Fitting an antibody Fv to a RelE/ParE family toxin

The site on this toxin poses a problem of mixed chemistry. Leucines, isoleucines and a tryptophan lie among acidic and basic side chains, so a binder has to cover nonpolar surface without stranding the charges beside it. The target is a type II toxin-antitoxin system RelE/ParE family toxin from an Anaerolineales bacterium, possibly one domain of it. All structures here are predictions, and every effect on binding is computed from their interfaces rather than measured.

Target sequence: MKAKILWLESALQDLEALSAKDIDLILRRVDLLSTFSFMGAPMLFDEWEGYRQLICGNQRVIYQVLEDGKIIEIAYIRHTCQHL

Starting Fv: VH: EVQLLESGGGLVQPGGSLRLSCAASGFTFRFAPMSWVRQAPGKGLEWVSAIKYKPSDTYYADSVKGRFTISRDNSKNTLYLQMNSLRDEDTAVYYCAKNSNDYRIIYSDDWGQGTLVTVSS VL: DIQMTQSPSSLSASVGDRVTITCQASQDIDHSLNWYQQRPGKAPKLLIFEADSLETGVPSRFSGSGSGTDFTFTISSLQPEDIATYYCQQDDNNVLTFGQGTKLEIK

A model of the two together, with the target as the first chain:
Amino acid sequence: MKAKILWLESALQDLEALSAKDIDLILRRVDLLSTFSFMGAPMLFDEWEGYRQLICGNQRVIYQVLEDGKIIEIAYIRHTCQHL
Amino acid sequence: EVQLLESGGGLVQPGGSLRLSCAASGFTFRFAPMSWVRQAPGKGLEWVSAIKYKPSDTYYADSVKGRFTISRDNSKNTLYLQMNSLRDEDTAVYYCAKNSNDYRIIYSDDWGQGTLVTVSS
Amino acid sequence: DIQMTQSPSSLSASVGDRVTITCQASQDIDHSLNWYQQRPGKAPKLLIFEADSLETGVPSRFSGSGSGTDFTFTISSLQPEDIATYYCQQDDNNVLTFGQGTKLEIK
């Protein structure tokens, strides 16, 4: 079963600020989450409980797996040098 | 909040052409897939066309293929539907709809109020 | 091409009744089935996506179930404001197909 990928407006705004090259890489990597929902690493900080991160070049895509694996929700994109 | 405002509807003769516009605001238009959905008077909903964030990724219902062209101008946050070779059965209220922010064309979570197209001699 | 058969085409019920509407797909669409409400004179509104997921702000009396080819939409306790036409819609193949609609009236 392929999960649906839903981008929150916060993540789309983060994406819009990036270069075309970074946008293209992120979109290709995120598409894989529809099949490999858990390929991103869990985020282990208390304020990030339930979130995962997928590294795409110098950007990390912060997401959740919801609705028993039916939905992937993309919440934020942060530069890998940015503290969360 | 999401706002979608359709315009360009009107009366046109069979075989004629019309271009619909949908002005969008309140969301990141550039990445949102968009659809046109129509409803003939007293009838049900019929999906017409959709476009992904890349303007070349377009989809059409069989009833309109070859006659209608969906397009978008991301710099103006505007969705378009060019309708050519219009027929009586194209008479409907045409809704602009925002699809969910998936890269696939999936369910529509926001709708405009529609613009009426009447194809009549 | 995926065909959607929705039933009944019209329905009368009393306030407080449990209302059930069904939708059948011509092929397996997994959970890719959505439900919309259209009140008289208004644009359609999404109620349920992915067969059983409630859209934000939708009252809990609305629910959906099913997978594959057979889907059900339920209003647990009909309210006067639920007068509308209800549509199922599949989104499995980038071609969005609606059912023919169910017109719901209050007795």
């Amino acid at each position: 079963m392929k999960a649906k990928i839903l981008w929150l407006e916060s993540a789309l705004q983060d994406l819009e600020a990036l270069s075309a090259k970074d946008i293209d890489l992120i979109l290709r990597r995120v598409d894989l989450l529809s099949t490999f929902s858990f390929m991103g690493a869990p985020m282990l900080f208390d304020e990030w409980e339930g979130y995962r991160q997928l590294i795409c070049g110098n950007q990390r895509v912060i997401y959740q797996v919801l609705e028993d694996g039916k939905i992937i929700e993309i919440a934020y994109i942060r530069h890998t040098c940015q503290h969360l | 909040e999401v706002q979608l405002l359709e315009s360009g509807g009107g009366l046109v003769q069979p075989g004629g052409s019309l271009r619909l516009s949908c002005a969008a605001s309140g969301f990141t238009f550039r990445f949102a897939p968009m659809s046109w959905v129509r409803q003939a008077p007293g009838k049900g909903l019929e999906w017409v066309s959709a476009i992904k964030y890349k303007p070349s990724d377009t989809y059409y219902a069989d009833s309109v293929k070859g006659r209608f062209t969906i397009s978008r101008d991301n710099s103006k946050n505007t969705l378009y539907l060019q309708m050519n070779s219009l027929r009586d059965e194209d008479t409907a209220v045409y809704y602009c709809a925002k699809n969910s922010n998936d890269y696939r064309i999936i369910y529509s979570d926001d709708w405009g109020q529609g613009t009426l197209v009447t194809v009549s001699s | 091409d995926i065909q959607m058969t929705q039933s009944p085409s019209s329905l009368s019920a009393s306030v407080g009744d449990r209302v059930t509407i069904t939708c059948q797909a011509s092929q397996d669409i997994d959970h890719s089935l959505n439900w919309y409400q259209q009140r008289p004179g208004k644009a359609p509104k999404l109620l349920i996506f992915e067969a059983d997921s409630l859209e934000t702000g939708v009252p809990s009396r609305f629910s959906g179930s099913g997978s594959g080819t057979d889907f059900t939409f339920t209003i647990s306790s009909l309210q006067p404001e639920d007068i509308a036409t209800y549509y199922c819609q599949q989104d499995d193949n980038n071609v969005l197909t609606f059912g023919q609609g169910t017109k719901l009236e209050i007795k």

Numbering is sequential along each chain. Binder residues carry VH or VL, and unprefixed residues belong to the target. At the start, VH faces the helical surface around L12 and L27 and the strand holding I5 and W7, while acidic VL residues meet K4 and K70. Each variant is compared with the reference, the best design so far.

The first variant changes F to E at VH position 31, in CDR-H1, and S to L at VL position 32, in CDR-L1. The phenylalanine lies against L12, L15, E16 and I23, while the serine only grazes K4. The result scores far below the reference, and no reliable pose emerges. A carboxylate among aliphatic side chains and next to E16 is a likely cause, though the VL mutation may contribute.

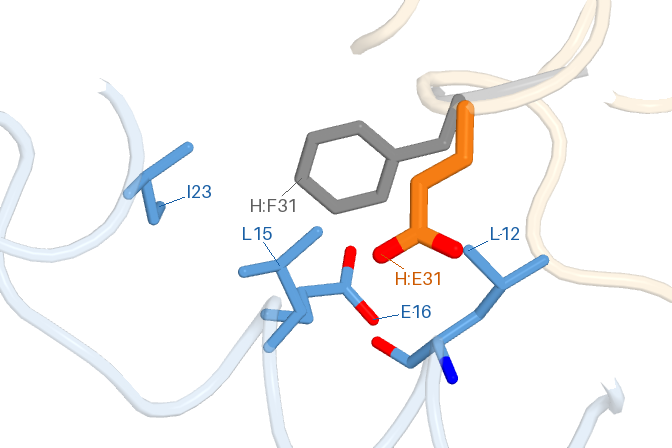
F to E at VH position 31, laid onto the earlier pose, with the old side chain gray, the new one orange and target L12, L15, E16 and I23 blue. These views use one predicted model apiece and draw its polar contacts as dashes; some don't hold up in repeat predictions, and the text doesn't count them.

Next come Y to W at VH position 53, in CDR-H2, where the tyrosine rests on L27, and D to E at VH position 109, in CDR-H3, which has no steady contact. The pair is predicted to improve binding and becomes the reference. The tryptophan reaches W7 as well as L27, while the glutamate remains unengaged. The larger ring plausibly covers more nonpolar surface, but the mutations are not tested apart.

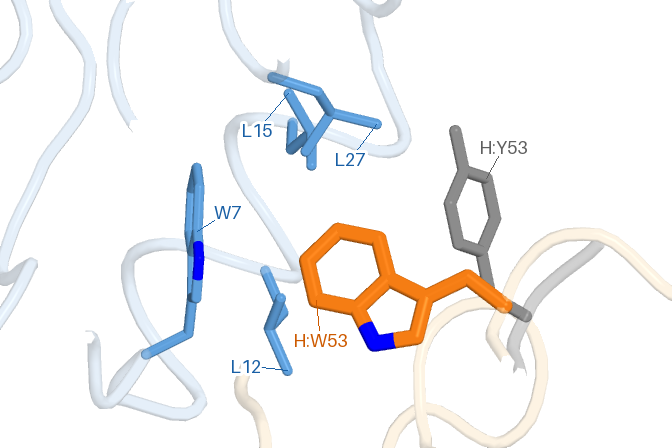
Y to W at VH position 53, with W7, L12, L15 and L27.

In CDR-H3, VH D102 touches I5 and hydrogen-bonds to its backbone; in CDR-L2, VL S53 just brushes E67. Changing D to L at VH position 102 and S to W at VL position 53 scores above the reference, and both are carried forward. The pose shifts, placing the leucine against W7 and L27 and the tryptophan against K70 and I71. VH K54 gains a salt bridge with D24, while VH N101 loses its packing on W7. Added hydrophobic burial probably outweighs the lost hydrogen bond, though either mutation could drive the shift.

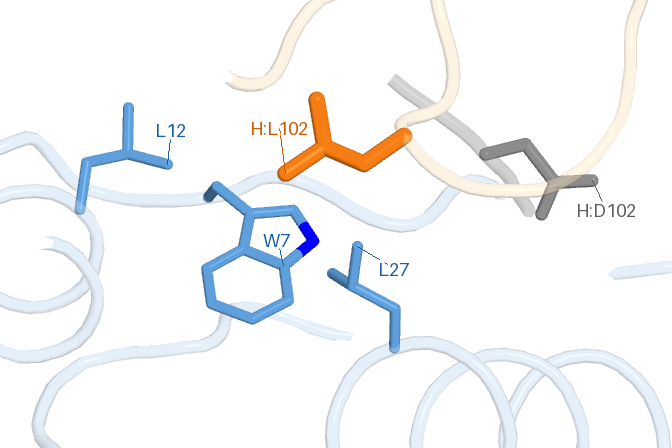
D to L at VH position 102, with the old binder laid onto the new pose near W7, L12 and L27.

Another variant combines F to D at VH position 31 with S to A at VH position 100. The ring now covers L15, E16 and I23, and the serine makes only glancing contact with I5. Binding is predicted to be severely impaired, and the complex cannot be placed with confidence. As with glutamate, the likely trouble is an acid on a largely greasy patch.

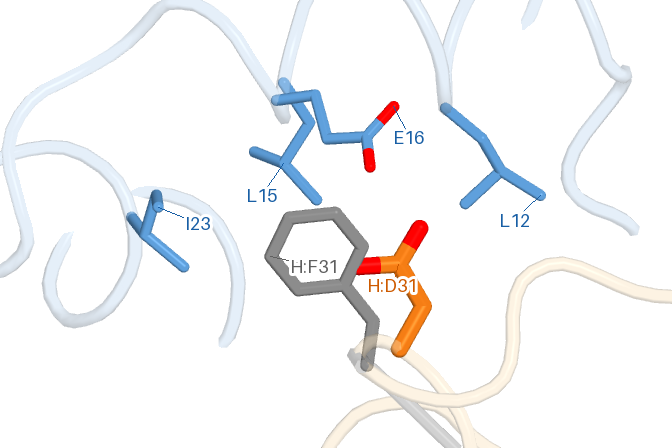
F to D at VH position 31, laid onto the earlier pose beside L12, L15, E16 and I23.

Two CDR-H3 neighbours change together, L to T at VH position 102 and Y to M at VH position 103. The leucine sits on W7 and L27, and the tyrosine spans L27, R28 and D31. This variant scores far below the reference. In a shifted pose, threonine touches I5 and methionine touches W7. CDR-H1 gains contacts with E9 and L12, but VH W53 leaves A20 and D24, and VH K54 loses its salt bridge. The original pair appears to hold the loop against L27.

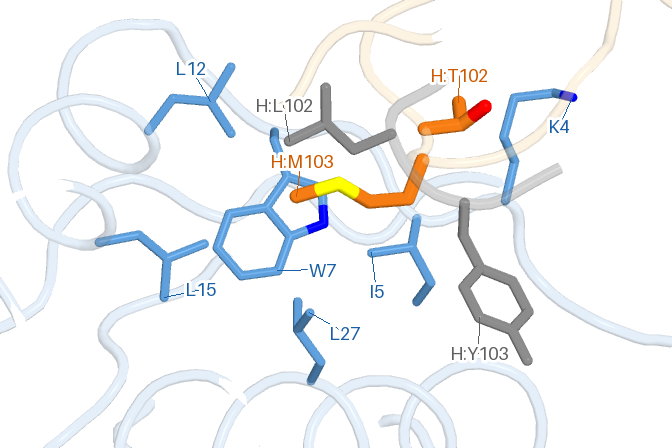
L to T at VH position 102 and Y to M at VH position 103, with the old binder laid onto the new pose near I5, W7 and L27.

With I to L at VH position 105 and W to R at VL position 53, a residue without steady contacts changes alongside the ring that lies on K70 and I71. The variant scores level with the reference, which stays. The leucine is equally idle, while the arginine lies along K70 and hydrogen-bonds to the backbones of K2 and K70. These bonds may offset losses elsewhere, including the VH K54 bridge to D24.

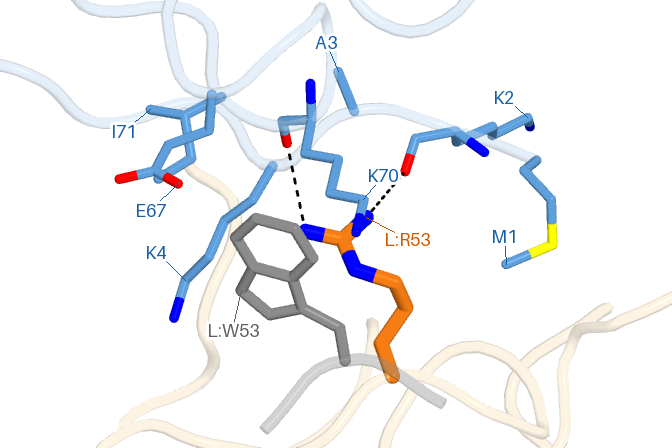
W to R at VL position 53, with K2, K70 and I71.

VH R30, in CDR-H1, skims E16 and I23, and VL E55, in CDR-L2, forms a salt bridge with K4. Mutating R to I at VH position 30 and E to D at VL position 55 leaves predicted binding about the same, and neither is kept. Isoleucine settles against E16, while the shorter aspartate hardly reaches K4. Either that bridge is worth little or the new packing compensates.

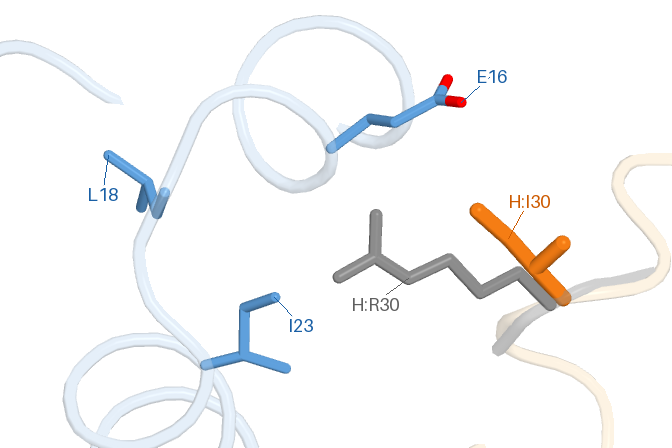
R to I at VH position 30, with E16, L18 and I23.

The next pairing is L to V at VH position 102, on W7 and L27, and E to Y at VL position 55, the partner of K4. It is predicted to impair binding heavily. Valine still touches both residues, but tyrosine finds no steady partner, and the bridge from VH E109 to K4, present in the reference, also disappears. A looser fit from the shorter valine, poorer compensation of K4, or both could be responsible.

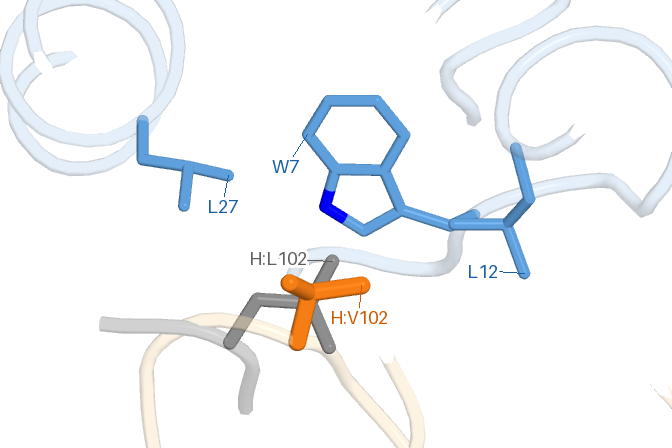
L to V at VH position 102, with W7, L12 and L27.

Changing F to R at VH position 31 and E to D at VH position 109 alters the contact with L15, E16 and I23 and a salt bridge to K4. The variant lands far below the reference. Aspartate keeps the bridge, whereas arginine touches only L12 and does not pair with E16. This suggests that the patch dislikes charge of either sign.

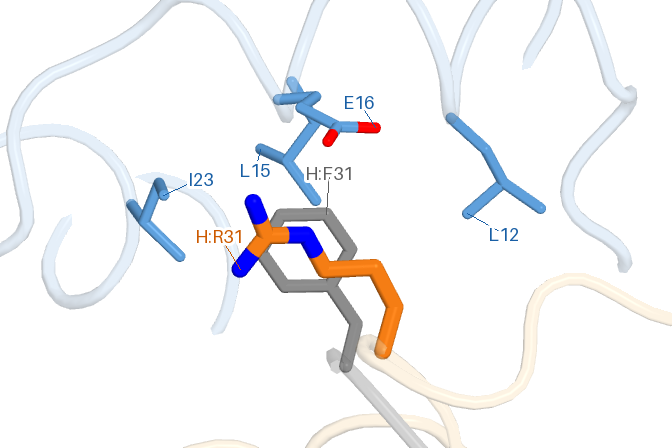
F to R at VH position 31, with L12, L15, E16 and I23.

Near the target's N terminus, VL H31 in CDR-L1 rests on M1, and VL D52 in CDR-L2 grazes it. H to Y at VL position 31 with D to S at VL position 52 scores above the reference and replaces it. Both new residues meet M1 much as before, so their own contacts do not explain the gain. Elsewhere, VH N101 gains a hydrogen bond to D31, VH Y107 packs against K4, and framework residue VL F49 reaches K70, suggesting a closer overall fit.

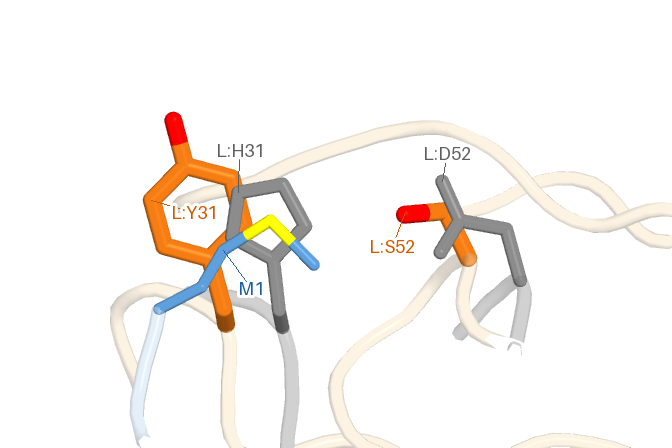
H to Y at VL position 31 and D to S at VL position 52, beside M1.

F to V at VH position 31, over L15, E16 and I23, is then joined by K to R at VH position 54, the CDR-H2 partner of D24. Predicted binding is essentially unchanged, and the reference stands. Valine touches just L15, VH T28 picks up L12, and arginine preserves the salt bridge. A smaller side chain seems acceptable at VH position 31 if it stays nonpolar.

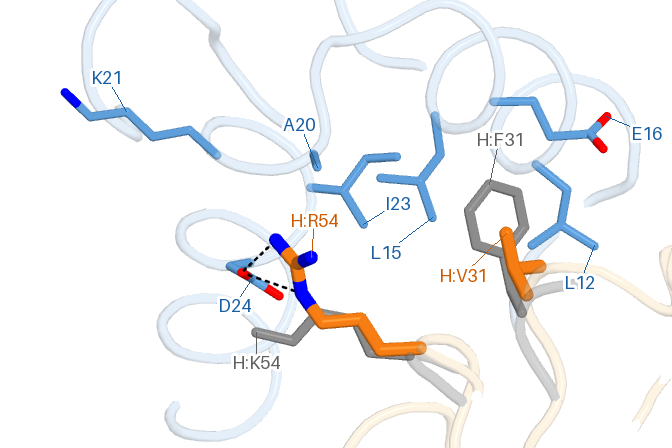
F to V at VH position 31 and K to R at VH position 54, with L15, E16, I23 and D24.

A further variant makes N to W at VH position 101, which hydrogen-bonds to D31, and F to M at VL position 49, which lies against K4 and K70. It scores far below the reference. Tryptophan spreads over K2, K4, I5 and S34, but methionine has no steady contact. VH Y107 leaves K4, and VL L54 loses its backbone hydrogen bond to K70. The bulky ring may displace useful neighbours, and losing the framework phenylalanine may also cost.

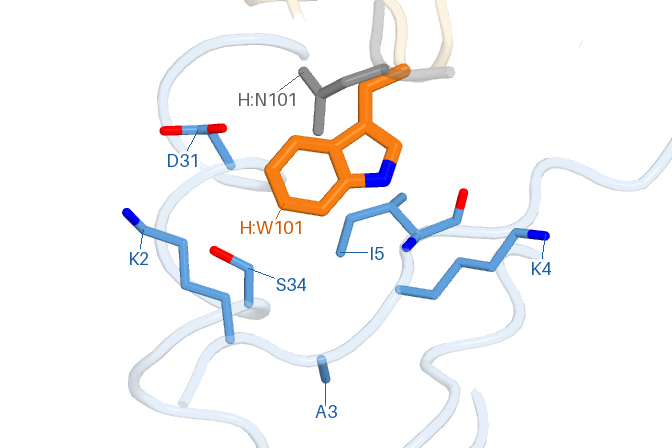
N to W at VH position 101, with K2, K4, I5, D31 and S34.

L to R at VH position 102 replaces the side chain on W7 and L27, while E to S at VL position 50, in CDR-L2, replaces one that touches K2 and hydrogen-bonds to its backbone. A large impairment of binding is predicted. Serine retains the K2 contacts. Arginine turns toward I5, forming a salt bridge with D31 and a hydrogen bond to S34, and VH N101 exchanges D31 for a backbone bond with W7. These polar gains apparently cannot repay the lost hydrophobic packing.

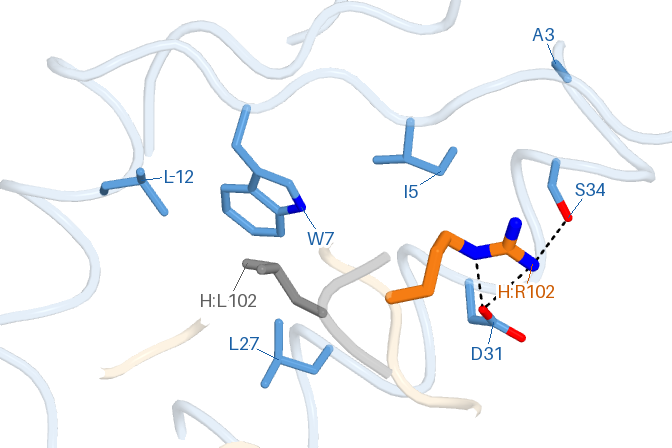
L to R at VH position 102, with I5, W7, L27, D31 and S34.

Then come N to S at VH position 101, the hydrogen-bond partner of D31, and Y to V at VL position 31, which covers M1. This variant scores below the reference. Neither new residue holds a steady contact, and VH Y107, VL F49 and VL E50 lose interactions too. Both replacements are probably too short to reach their partners.

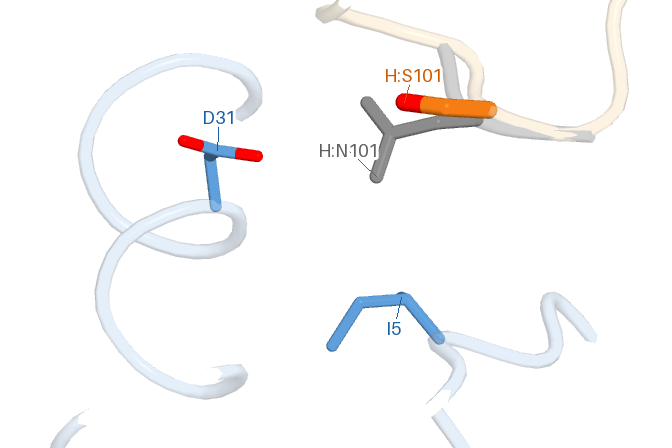
N to S at VH position 101, with I5 and D31.

F to L at VH position 31 and E to N at VL position 55 revisit the L15, E16 and I23 patch and the bridge to K4. The variant scores on a par with the reference and is not adopted. Leucine reproduces the ring's contacts, so aromaticity looks unnecessary. Asparagine scarcely meets K4, and hydrogen bonds from VH T28 to E9 and VH N101 to D31 lapse at no evident net cost.

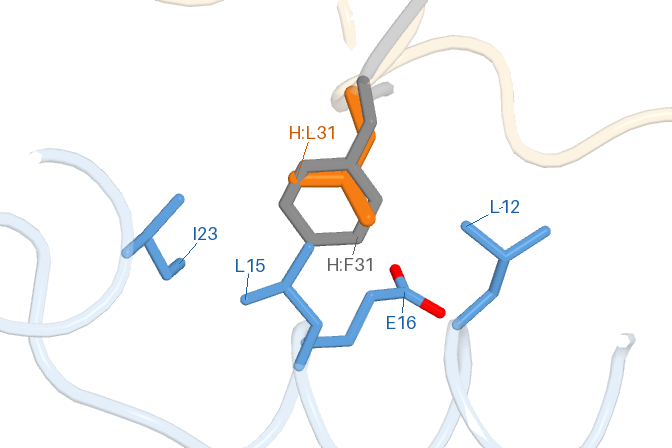
F to L at VH position 31, with L12, L15, E16 and I23.

In this reference, VH W53 covers A20, I23, D24 and L27, and VH R104 forms a salt bridge with D31 while lying near the like-charged K2. W to K at VH position 53 with R to D at VH position 104 is predicted to impair binding severely, and yields no trustworthy pose. Removing the broad ring and putting an acid opposite D31 are each plausible causes.

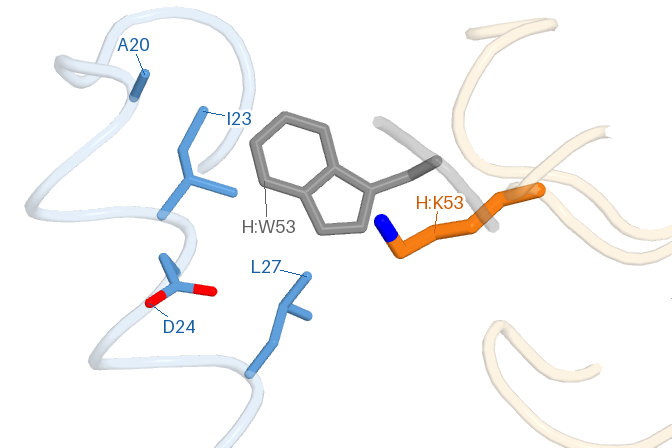
W to K at VH position 53, laid out with A20, I23, D24 and L27.

L to W at VH position 102, on W7 and L27, is combined with Y to R at VL position 31, on M1. The pair scores far below the reference. Tryptophan extends to L12 and L15 as well, and arginine stays on M1, while VH T28 loses its hydrogen bond to E9. The contacts alone do not explain so large a drop; crowding by the indole or a charge near K2 and K4 might.

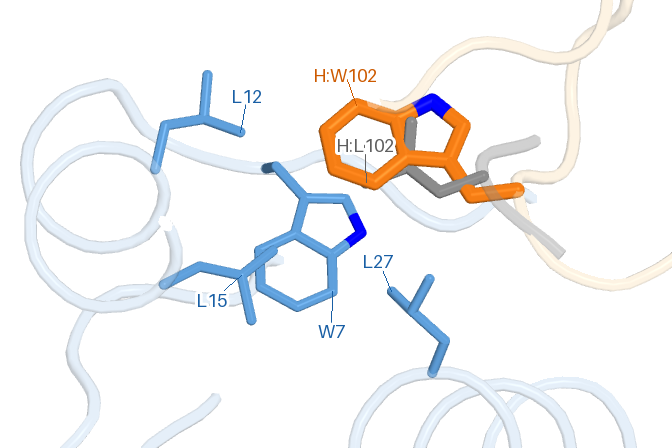
L to W at VH position 102, with W7, L12, L15 and L27.

The best design overall carries VH W53, L102 and E109 with VL Y31, S52 and W53. It scores far above the start, with a confidently predicted interface.

Final Fv: VH: EVQLLESGGGLVQPGGSLRLSCAASGFTFRFAPMSWVRQAPGKGLEWVSAIKWKPSDTYYADSVKGRFTISRDNSKNTLYLQMNSLRDEDTAVYYCAKNSNLYRIIYSEDWGQGTLVTVSS VL: DIQMTQSPSSLSASVGDRVTITCQASQDIDYSLNWYQQRPGKAPKLLIFEASWLETGVPSRFSGSGSGTDFTFTISSLQPEDIATYYCQQDDNNVLTFGQGTKLEIK

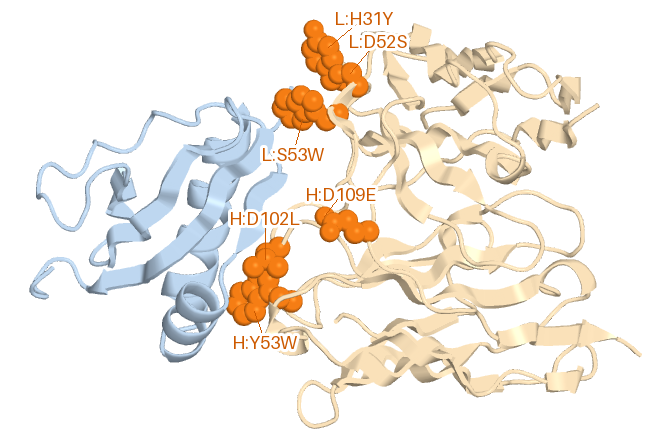
The final complex, with the target pale blue, the binder pale orange and side chains that differ from the start as orange spheres.

The predictions favor a hydrophobic centre with matched polar groups around it, though paired mutations make each preference an inference. VH position 31 wants a nonpolar side chain, with phenylalanine, leucine and valine all serving. VH position 53 suits tryptophan, and VH position 102 suits leucine on W7 and L27, with VH Y103 alongside. Around them, the favored design offers a base at VH position 54 for D24, VH N101 and R104 for D31, and VH E109 for K4. VL Y31 and F49 cover M1, K4 and K70, VL position 53 accepts tryptophan or arginine, and the VL E55 salt bridge looks dispensable. The predictions argue against charge at VH position 31, a smaller, larger or charged residue at VH position 102, and an acid facing D31.